# Antibody Fv design against a Corynebacterium DUF3806 domain-containing protein

Target, the DUF3806 domain-containing protein: MFTDIDDATRAHIDRDLAEAAVAGINGSISDIVASFEETLGEYLALDPDLQRAYPRGDTARIFGTALGDAFIREHGFQWQMLNDDYGTDLVVASPSRDMYTAPLVVVDTRFEDDETGKLTAFIAQFLGE

Starting Fv, with heavy (HC) and light (LC) chains each numbered sequentially: VH: QVQLQESGPGLVKPSETLSLTCTVSGFYSSLLHWHWVRQAPGKGLEWLGVIVGKDIAVYNTPFTSRLTISVDTSKNQFSLKLSSVTAADTAVYYCARNESHALLHWGQGTLVTVSS VL: EIVLTQSPDFQSVTPKEKVTITCRASQSSDSSPHWYQQKPDQSPKLLIKHTSTSMSGIPSRFSGSGSGTDFTLTINSLEAEDAATYYCQQKPGLTRTFGQGTKLEIK

In silico complex, binder last:
């Protein structure tokens, strides 16, 4: 079940997009994905103790929000809350709601990978490219 | 517009600690990477290290035992301390910030001379 | 550890000439190198990021190319203001390494 985001959620998104712009993470979907893959490569090259201290949460939030915004700009998606029996996810969804993804979650999950490239592959498959 | 400015003593005695501060105008973010680079007179650029957020410092290998980079977000500053200096540490010191993955924003540089 | 070796170390050039500067990495890396220009008594200036992407405001006479371990900065028609030292840089992970530099002077 899809519901519109509330004002508090909109305010958080706007703050995160302002931070993304300062970091230069505000281009196309392709630009944002390529930048994230390089960032993930930097993370994967760190020793384990430095990985544990890495600002993974902030990084995933900013990249994920920027990516979601790029879906809105390039494909007409909208921010929505997706509600199910086990919780609520912040997603970007197509106008018909037949395509949707949780960009903050998809990005955050990449930090569990052992190599770069899986976000790139996900986006290509998601967009049918 | 991002601006960075180095400050600190221009003269440091051998065996003492070189201490520099970079003041940043603009927004602090844990996604930004804060670098120190130096250049000895007539020589090339030498990367010293980077700090990411407050806690992730990565140093060029020859400096790992002498170099500390730290950040003070309340003052929009990050700092360099290089201990046990010699004349070989005489250089212009630059602070720099990434944009995306390249060093786009540089301070003007400050000369530090190590001499008795 | 990646060592970047530039060629030449120094070149005296005539305006309007095409200039090619090479950067060779000691081993292959996933990251693409960047190119910086430094004029006397100035901070380095980023010209080209990720091998070939020119920064905003950089004259079109500057271009970059390459792959693997071999990379090139080209100045197609040198101007007097291009007299400077040029550095390639590569970034394995969070670290950075610079080439030794290439100084261009105008004849």
């Amino acid at each position: 079940m899809f519901t519109d985001i509330d004002d508090a959620t909109r305010a958080h998104i706007d703050r995160d997009l302002a931070e993304a712009a300062v970091a230069g993470i505000n281009g196309s979907i392709s630009d944002i994905v390529a930048s994230f893959e390089e960032t993930l490569g930097e993370y994967l090259a760190l020793d384990p103790d430095l990985q544990r201290a890495y600002p993974r949460g902030d990084t995933a939030r900013i990249f994920g929000t920027a990516l979601g915004d790029a879906f809105i700009r390039e494909h007409g998606f909208q921010w929505q809350m997706l509600n199910d029996d086990y919780g609520t996810d912040l997603v970007v969804a197509s106008p018909s709601r037949d395509m949707y993804t949780a960009p903050l979650v998809v990005v955050d999950t990449r930090f569990e990978d052992d190599e770069t490239g899986k976000l790139t592959a996900f986006i290509a498959q998601f967009l049918g490219e | 517009q991002v601006q960075l400015q180095e400050s600190g003593p221009g003269l440091v005695k051998p065996s003492e600690t070189l201490s520099l501060t970079c003041t940043v105008s603009g927004f602090y973010s844990s996604l930004l990477h804060w670098h120190w680079v130096r250049q000895a007179p007539g020589k090339g650029l030498e990367w010293l290290g980077v700090i990411v957020g407050k806690d992730i410092a990565v140093y060029n290998t020859p400096f790992t035992s002498r170099l500390t980079i730290s950040v003070d977000t309340s003052k929009n500053q990050f700092s360099l301390k290089l201990s046990s200096v010699t004349a070989a540490d005489t250089a212009v010191y630059y602070c720099a910030r990434n944009e995306s993955h390249a060093l786009l924003h540089w301070g003007q540089g400050t000369l530090v001379t190590v001499s008795s | 550890e990646i060592v970047l070796t530039q060629s030449p170390d120094f070149q005296s050039v005539t305006p309007k000439e095409k200039v090619t500067i090479t950067c060779r990495a000691s081993q292959s890396s996933d990251s693409s190198p960047h190119w910086y220009q430094q004029k006397p008594d100035q901070s380095p200036k980023l010209l080209i990021k990720h091998t070939s992407t020119s920064m905003s405001g950089i004259p079109s006479r500057f271009s970059g190319s390459g792959s693997g371990t071999d990379f090139t900065l080209t100045i197609n028609s040198l101007e007097a203001e291009d007299a400077a030292t040029y550095y390639c840089q590569q970034k394995p992970g969070l670290t950075r390494t610079f080439g030794q530099g290439t100084k261009l002077e105008i004849k």

All structures and binding outcomes here are computational predictions, and none has been measured experimentally.

## The CDR3 loops

The first mutant is LC p.Leu94Lys, replacing a leucine that rests against target Glu42 and Leu46. It is inferior by the score, so the starting design remains the incumbent. Lysine leaves both partners for target Ala45, suggesting that nonpolar contact matters more here than a charge complementary to the nearby glutamate.

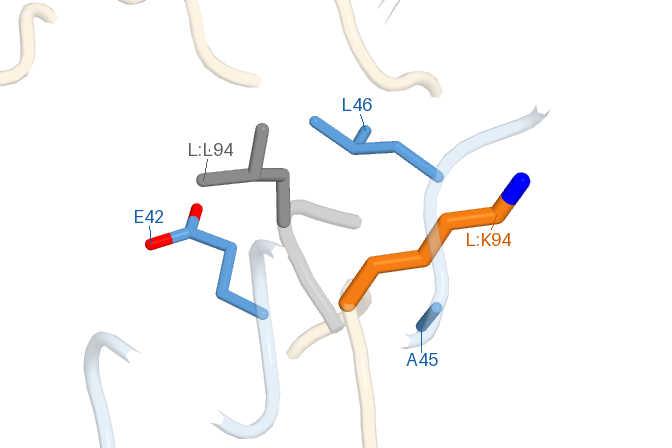
LC p.Leu94Lys, with the old side chain gray, the new one orange, and target Glu42, Ala45 and Leu46 blue. Each close-up shows one of several predicted models, with close polar atoms joined by dashes; only those that persist from model to model count as bonds in the text.

HC p.Ser100Asn changes a residue whose backbone hydrogen-bonds to that of target Ala23. The substitution is predicted to be beneficial and joins the incumbent. Asparagine keeps that bond, lies against target Gly24 and hydrogen-bonds to target Ser35, probably because its amide reaches farther than serine's hydroxyl.

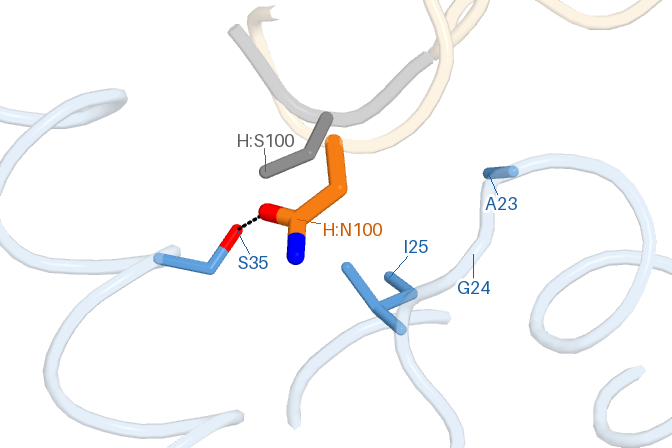
HC p.Ser100Asn with target Ala23, Gly24, Ile25 and Ser35.

In HC p.Glu99Ile, the outgoing glutamate touches target Gly24. The predicted effect is neutral, and glutamate stays. Isoleucine contacts target Ala23 instead, while HC Arg97 loses its hydrogen bond to the target Val22 backbone; gain and loss may cancel.

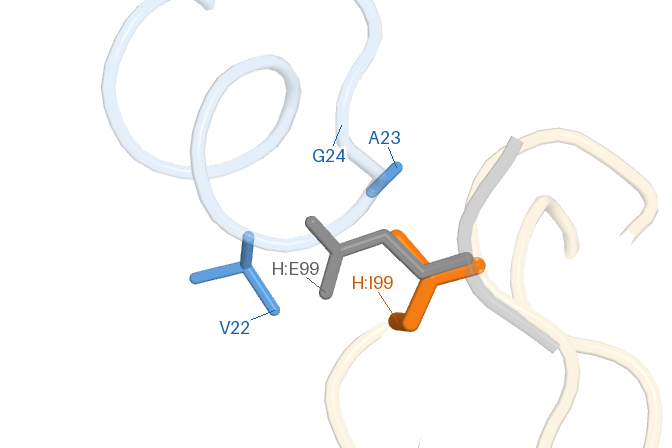
HC p.Glu99Ile beside target Val22, Ala23 and Gly24.

HC p.Ile56Met + p.Asn100Tyr alters both a CDR-H2 contact with target Ala53 and Tyr54 and the asparagine linking target Ala23, Gly24 and Ser35. By the score, the pair is inferior to the incumbent. Methionine adds target Leu46 and Leu50, while tyrosine bonds to the target Gly24 backbone but gives up the bonds to target Ala23 and Ser35. Those losses may be responsible, although neither substitution is tested alone.

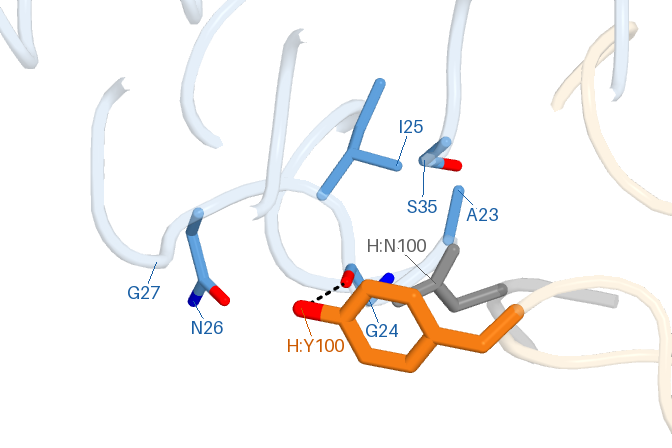
HC p.Asn100Tyr with target Ala23 through Gly27 and Ser35.

## The hydrophobic patch, the acidic helix and their surroundings

HC p.Leu31Asp replaces a CDR-H1 leucine nestled among target Ile25, Thr59 and Ile62. It is predicted to be strongly deleterious. Aspartate finds no stable partner, the Fv shifts, and HC Phe27 and HC Ser29 lose interactions with target Glu19. The likely cause is the cost of burying a carboxylate in a largely nonpolar patch.

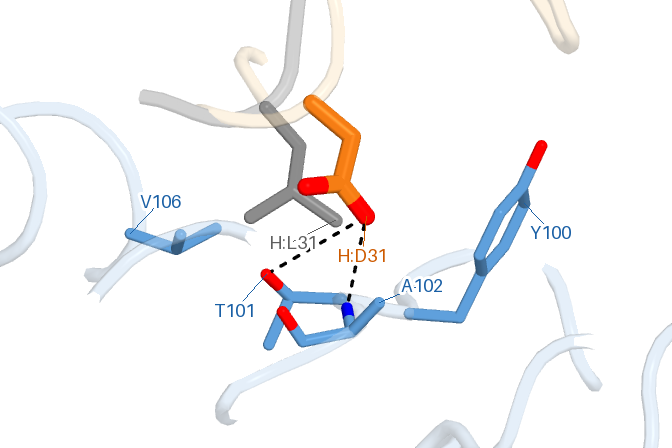
HC p.Leu31Asp, with the old binder laid onto the new pose, near target Tyr100, Thr101, Ala102 and Val106.

LC p.Lys91Glu reverses the charge of a CDR-L3 residue that forms salt bridges with target Glu38 and Glu42. This mutant is far inferior by the score. The Fv cannot be placed reliably, so its contacts are unknown, but repulsion between carboxylates is a plausible explanation.

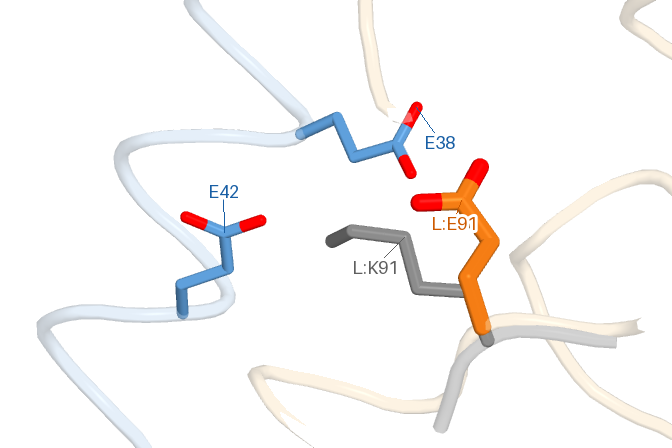
LC p.Lys91Glu laid onto the earlier design's pose, with target Glu38 and Glu42.

HC p.Asn100His puts a ring where asparagine touches target Gly24 and bonds to target Ala23 and Ser35. The change is predicted to be deleterious. Histidine only grazes target Ala23, and the salt bridge to target Glu42 passes from LC Lys91 to LC Arg96. Though polar, the ring apparently cannot reproduce the amide's geometry.

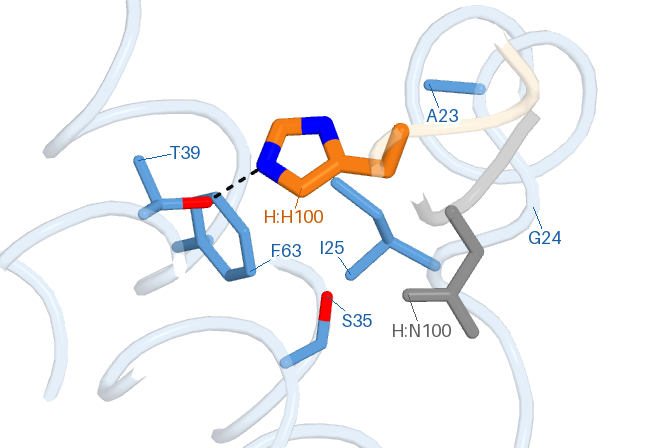
HC p.Asn100His among target Ala23, Gly24, Ile25, Ser35, Thr39 and Phe63.

HC p.Phe27Trp + p.Ala102Leu enlarges a phenylalanine lying on target Glu19 and Val22 and an alanine with no consistent target contact. The mutant is superior by the score, and both substitutions carry forward. Tryptophan just brushes target Val22, leucine has no steady partner, and HC Ser29 loses a bond to target Glu19. However, HC Glu99 now meets target Ala23, and HC Asn100 meets target Ile25. CDR-H3 may sit better, but the substituted residues' own contacts do not explain the gain, and neither can be credited separately.

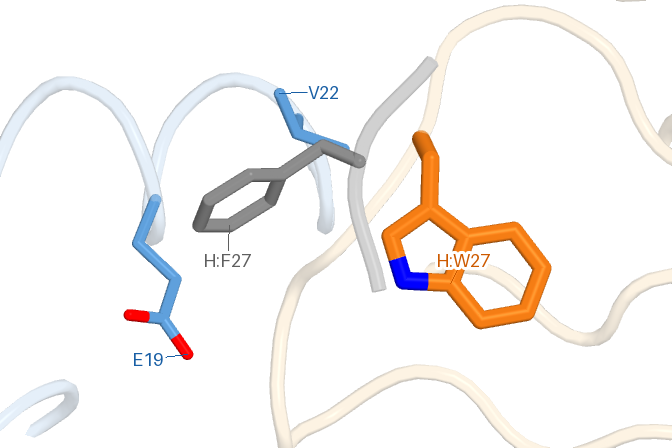
HC p.Phe27Trp with target Glu19 and Val22.

## The helix face from target Ser35 to Leu46

HC p.His101Leu replaces a histidine that lies against target Ser35, Glu38 and Thr39 and hydrogen-bonds to target Ser35, Thr39 and Glu42. The predicted effect is deleterious. Leucine retains only the contact with target Glu38, and although CDR-H1 gains contacts, these probably cannot offset the missing polar network.

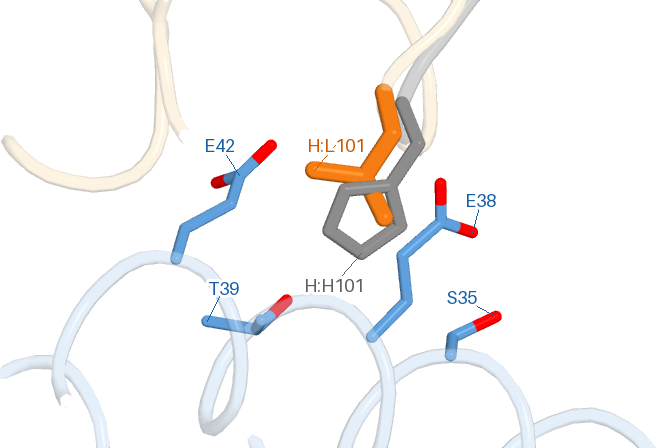
HC p.His101Leu facing target Ser35, Glu38, Thr39 and Glu42.

LC p.Lys91Asp puts a short acid in place of the lysine bridging target Glu38 and Glu42. By the score it is far inferior. The salt bridges disappear, aspartate sits near the like charge of target Glu38, and the Fv moves. Together with the glutamate mutant, this suggests a need for positive charge.

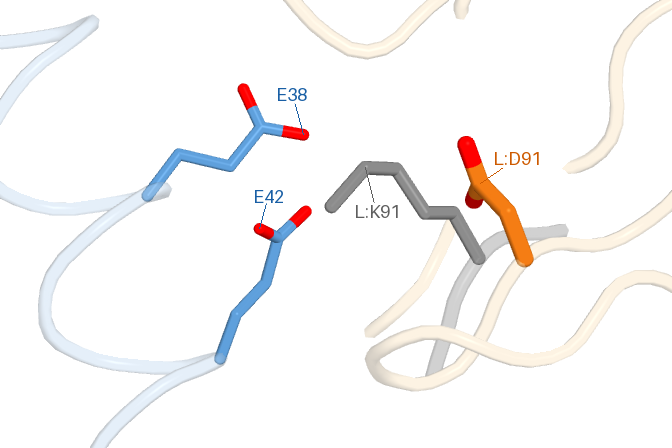
LC p.Lys91Asp with target Glu38 and Glu42.

HC p.His101Gln substitutes an amide for the ring bonded to target Ser35, Thr39 and Glu42. It is inferior to the incumbent by the score. Glutamine preserves the bonds to target Ser35 and Thr39 but no longer fits closely against them or bonds to target Glu42. Polarity alone seems insufficient.

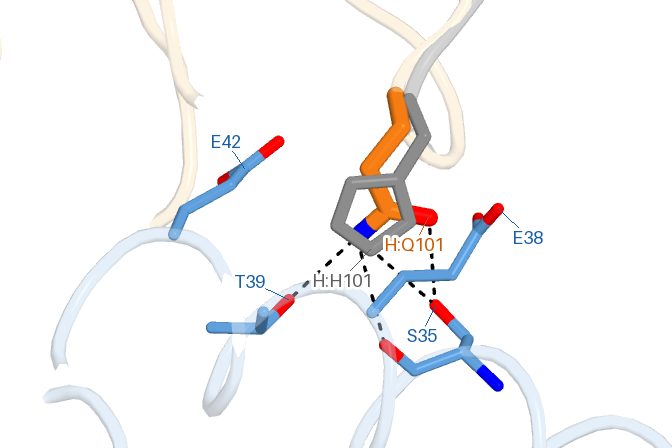
HC p.His101Gln with target Ser35, Glu38, Thr39 and Glu42.

HC p.His101Phe + LC p.Leu94Phe changes the same histidine along with the leucine that now touches only target Glu42. The combination is predicted to be deleterious. HC Phe101 covers target Ser35, Glu38 and Thr39 without hydrogen bonds, while LC Phe94 reaches target Glu42 and Leu46. The lost bonds are a likely cost, though this mutant cannot separate the two effects.

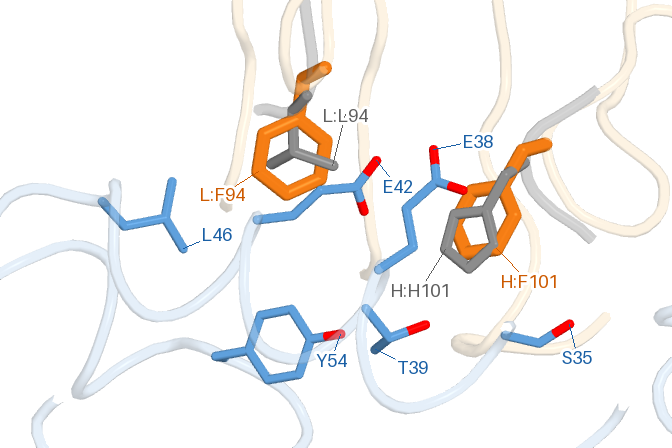
HC p.His101Phe + LC p.Leu94Phe with target Ser35, Glu38, Thr39, Glu42, Leu46 and Tyr54.

HC p.Asn100Met exchanges the asparagine that now engages target Ala23, Gly24, Ile25 and Ser35. The score places it as inferior. Methionine holds the backbone bond to target Ala23 and still touches target Gly24, but loses the other hydrogen bonds and the target Ile25 contact. As with tyrosine and histidine, a larger side chain seems a poor substitute for the compact amide.

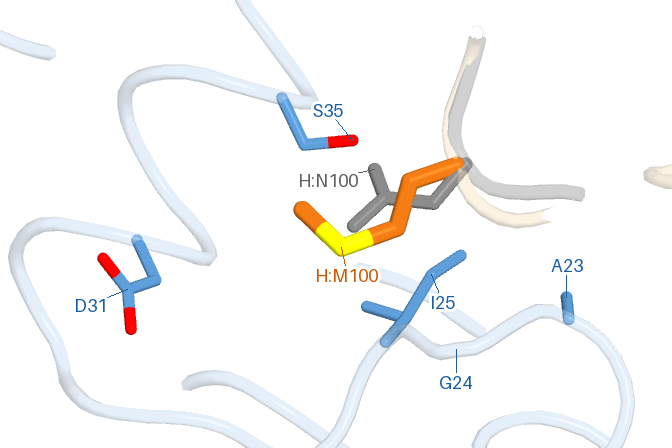
HC p.Asn100Met near target Ala23, Gly24, Ile25, Asp31 and Ser35.

LC p.Leu94Phe alone replaces the leucine on target Glu42. It is predicted to be neutral and is not retained. The ring adds target Leu46, while HC Leu31, HC Asn100 and HC His101 lose some contact. This site appears to accept either hydrophobic side chain.

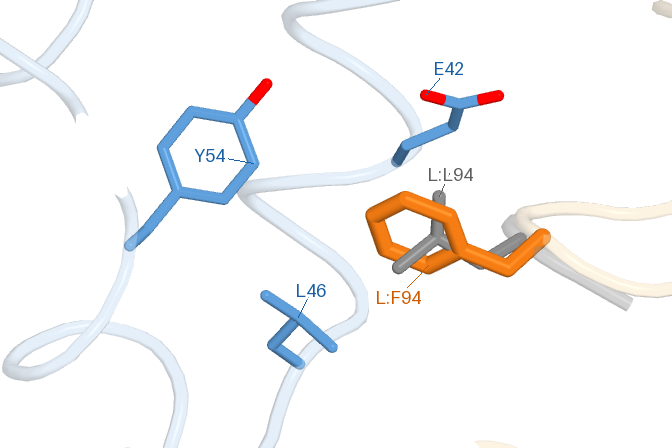
LC p.Leu94Phe with target Glu42, Leu46 and Tyr54.

HC p.His101Phe alone replaces the histidine bonded to target Ser35, Thr39 and Glu42. Its predicted effect is deleterious, pointing to it as the liability in the double mutant. Phenylalanine touches these residues and target Glu38 but hydrogen-bonds to none, so the site probably needs both a ring and polar atoms.

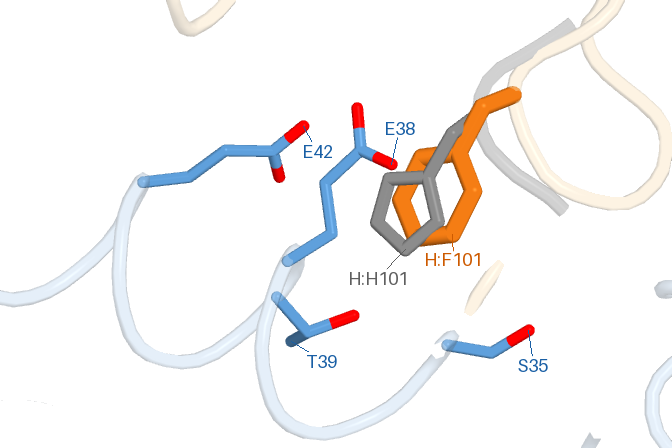
HC p.His101Phe with target Ser35, Glu38, Thr39 and Glu42.

## The CDR-H1 and CDR-H2 flanks

HC p.Ser29His changes a serine that touches target Glu19 and Val22 and bonds to the former's backbone. The score is essentially unchanged, and the incumbent stands. Histidine keeps both neighbors without that bond, a loss perhaps balanced by a new contact between HC Trp27 and target Glu19.

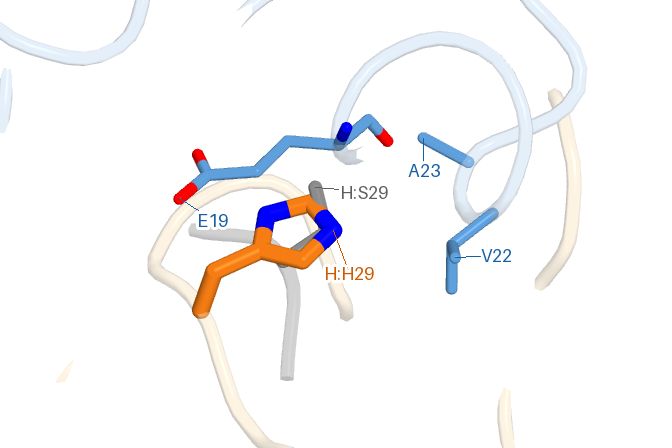
HC p.Ser29His beside target Glu19, Val22 and Ala23.

HC p.Ile56Val shortens the side chain resting on target Ala53 and Tyr54. Predicted to be beneficial, it enters the incumbent. Valine also contacts target Leu46 and Leu50, and HC Val52 gains target Tyr54, so the smaller residue may let CDR-H2 settle closer. Contacts alone cannot establish this, since methionine and the starting design's isoleucine reach the same partners as HC Val56.

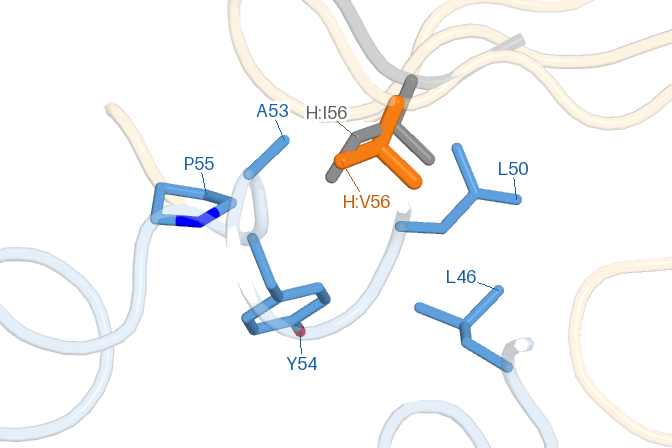
HC p.Ile56Val with target Leu46, Leu50, Ala53, Tyr54 and Pro55.

## The whole interface

The best design carries HC p.Phe27Trp + p.Ile56Val + p.Ser100Asn + p.Ala102Leu with an unchanged LC. It is far superior to the start by the score, and its interface is modeled with confidence.

Final Fv: VH: QVQLQESGPGLVKPSETLSLTCTVSGWYSSLLHWHWVRQAPGKGLEWLGVIVGKDVAVYNTPFTSRLTISVDTSKNQFSLKLSSVTAADTAVYYCARNENHLLLHWGQGTLVTVSS VL: EIVLTQSPDFQSVTPKEKVTITCRASQSSDSSPHWYQQKPDQSPKLLIKHTSTSMSGIPSRFSGSGSGTDFTLTINSLEAEDAATYYCQQKPGLTRTFGQGTKLEIK

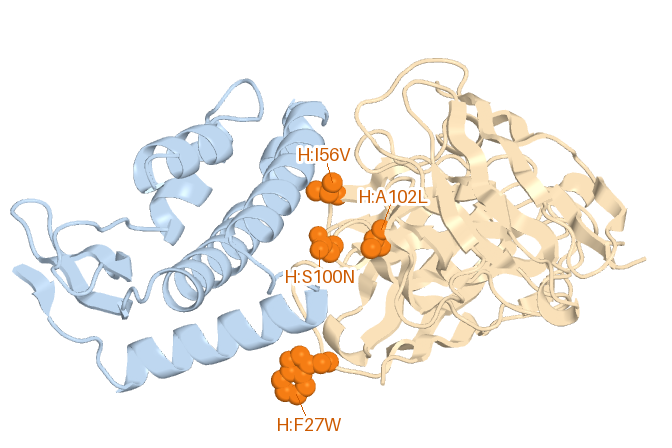
The final complex, with the target pale blue, the binder pale orange and side chains that differ from the start as orange spheres.

The predictions favor a hydrophobic residue at HC 31, against target Ile25, Thr59 and Ile62, and a positive charge at LC 91, between target Glu38 and Glu42. Acids at either position carry the largest predicted penalties. In CDR-H3 they favor asparagine at HC 100, tying target Ala23 through Ile25 to target Ser35, and histidine at HC 101, combining ring contact with hydrogen bonds along the helix. They disfavor bulkier residues at the former and leucine, phenylalanine or glutamine at the latter.

Around these positions, the predictions prefer a small hydrophobic residue at HC 56 and leucine or phenylalanine over lysine at LC 94. HC Trp27 and HC Leu102 are supported only as a pair, while HC 29 and HC 99 each tolerate the one alternative tried.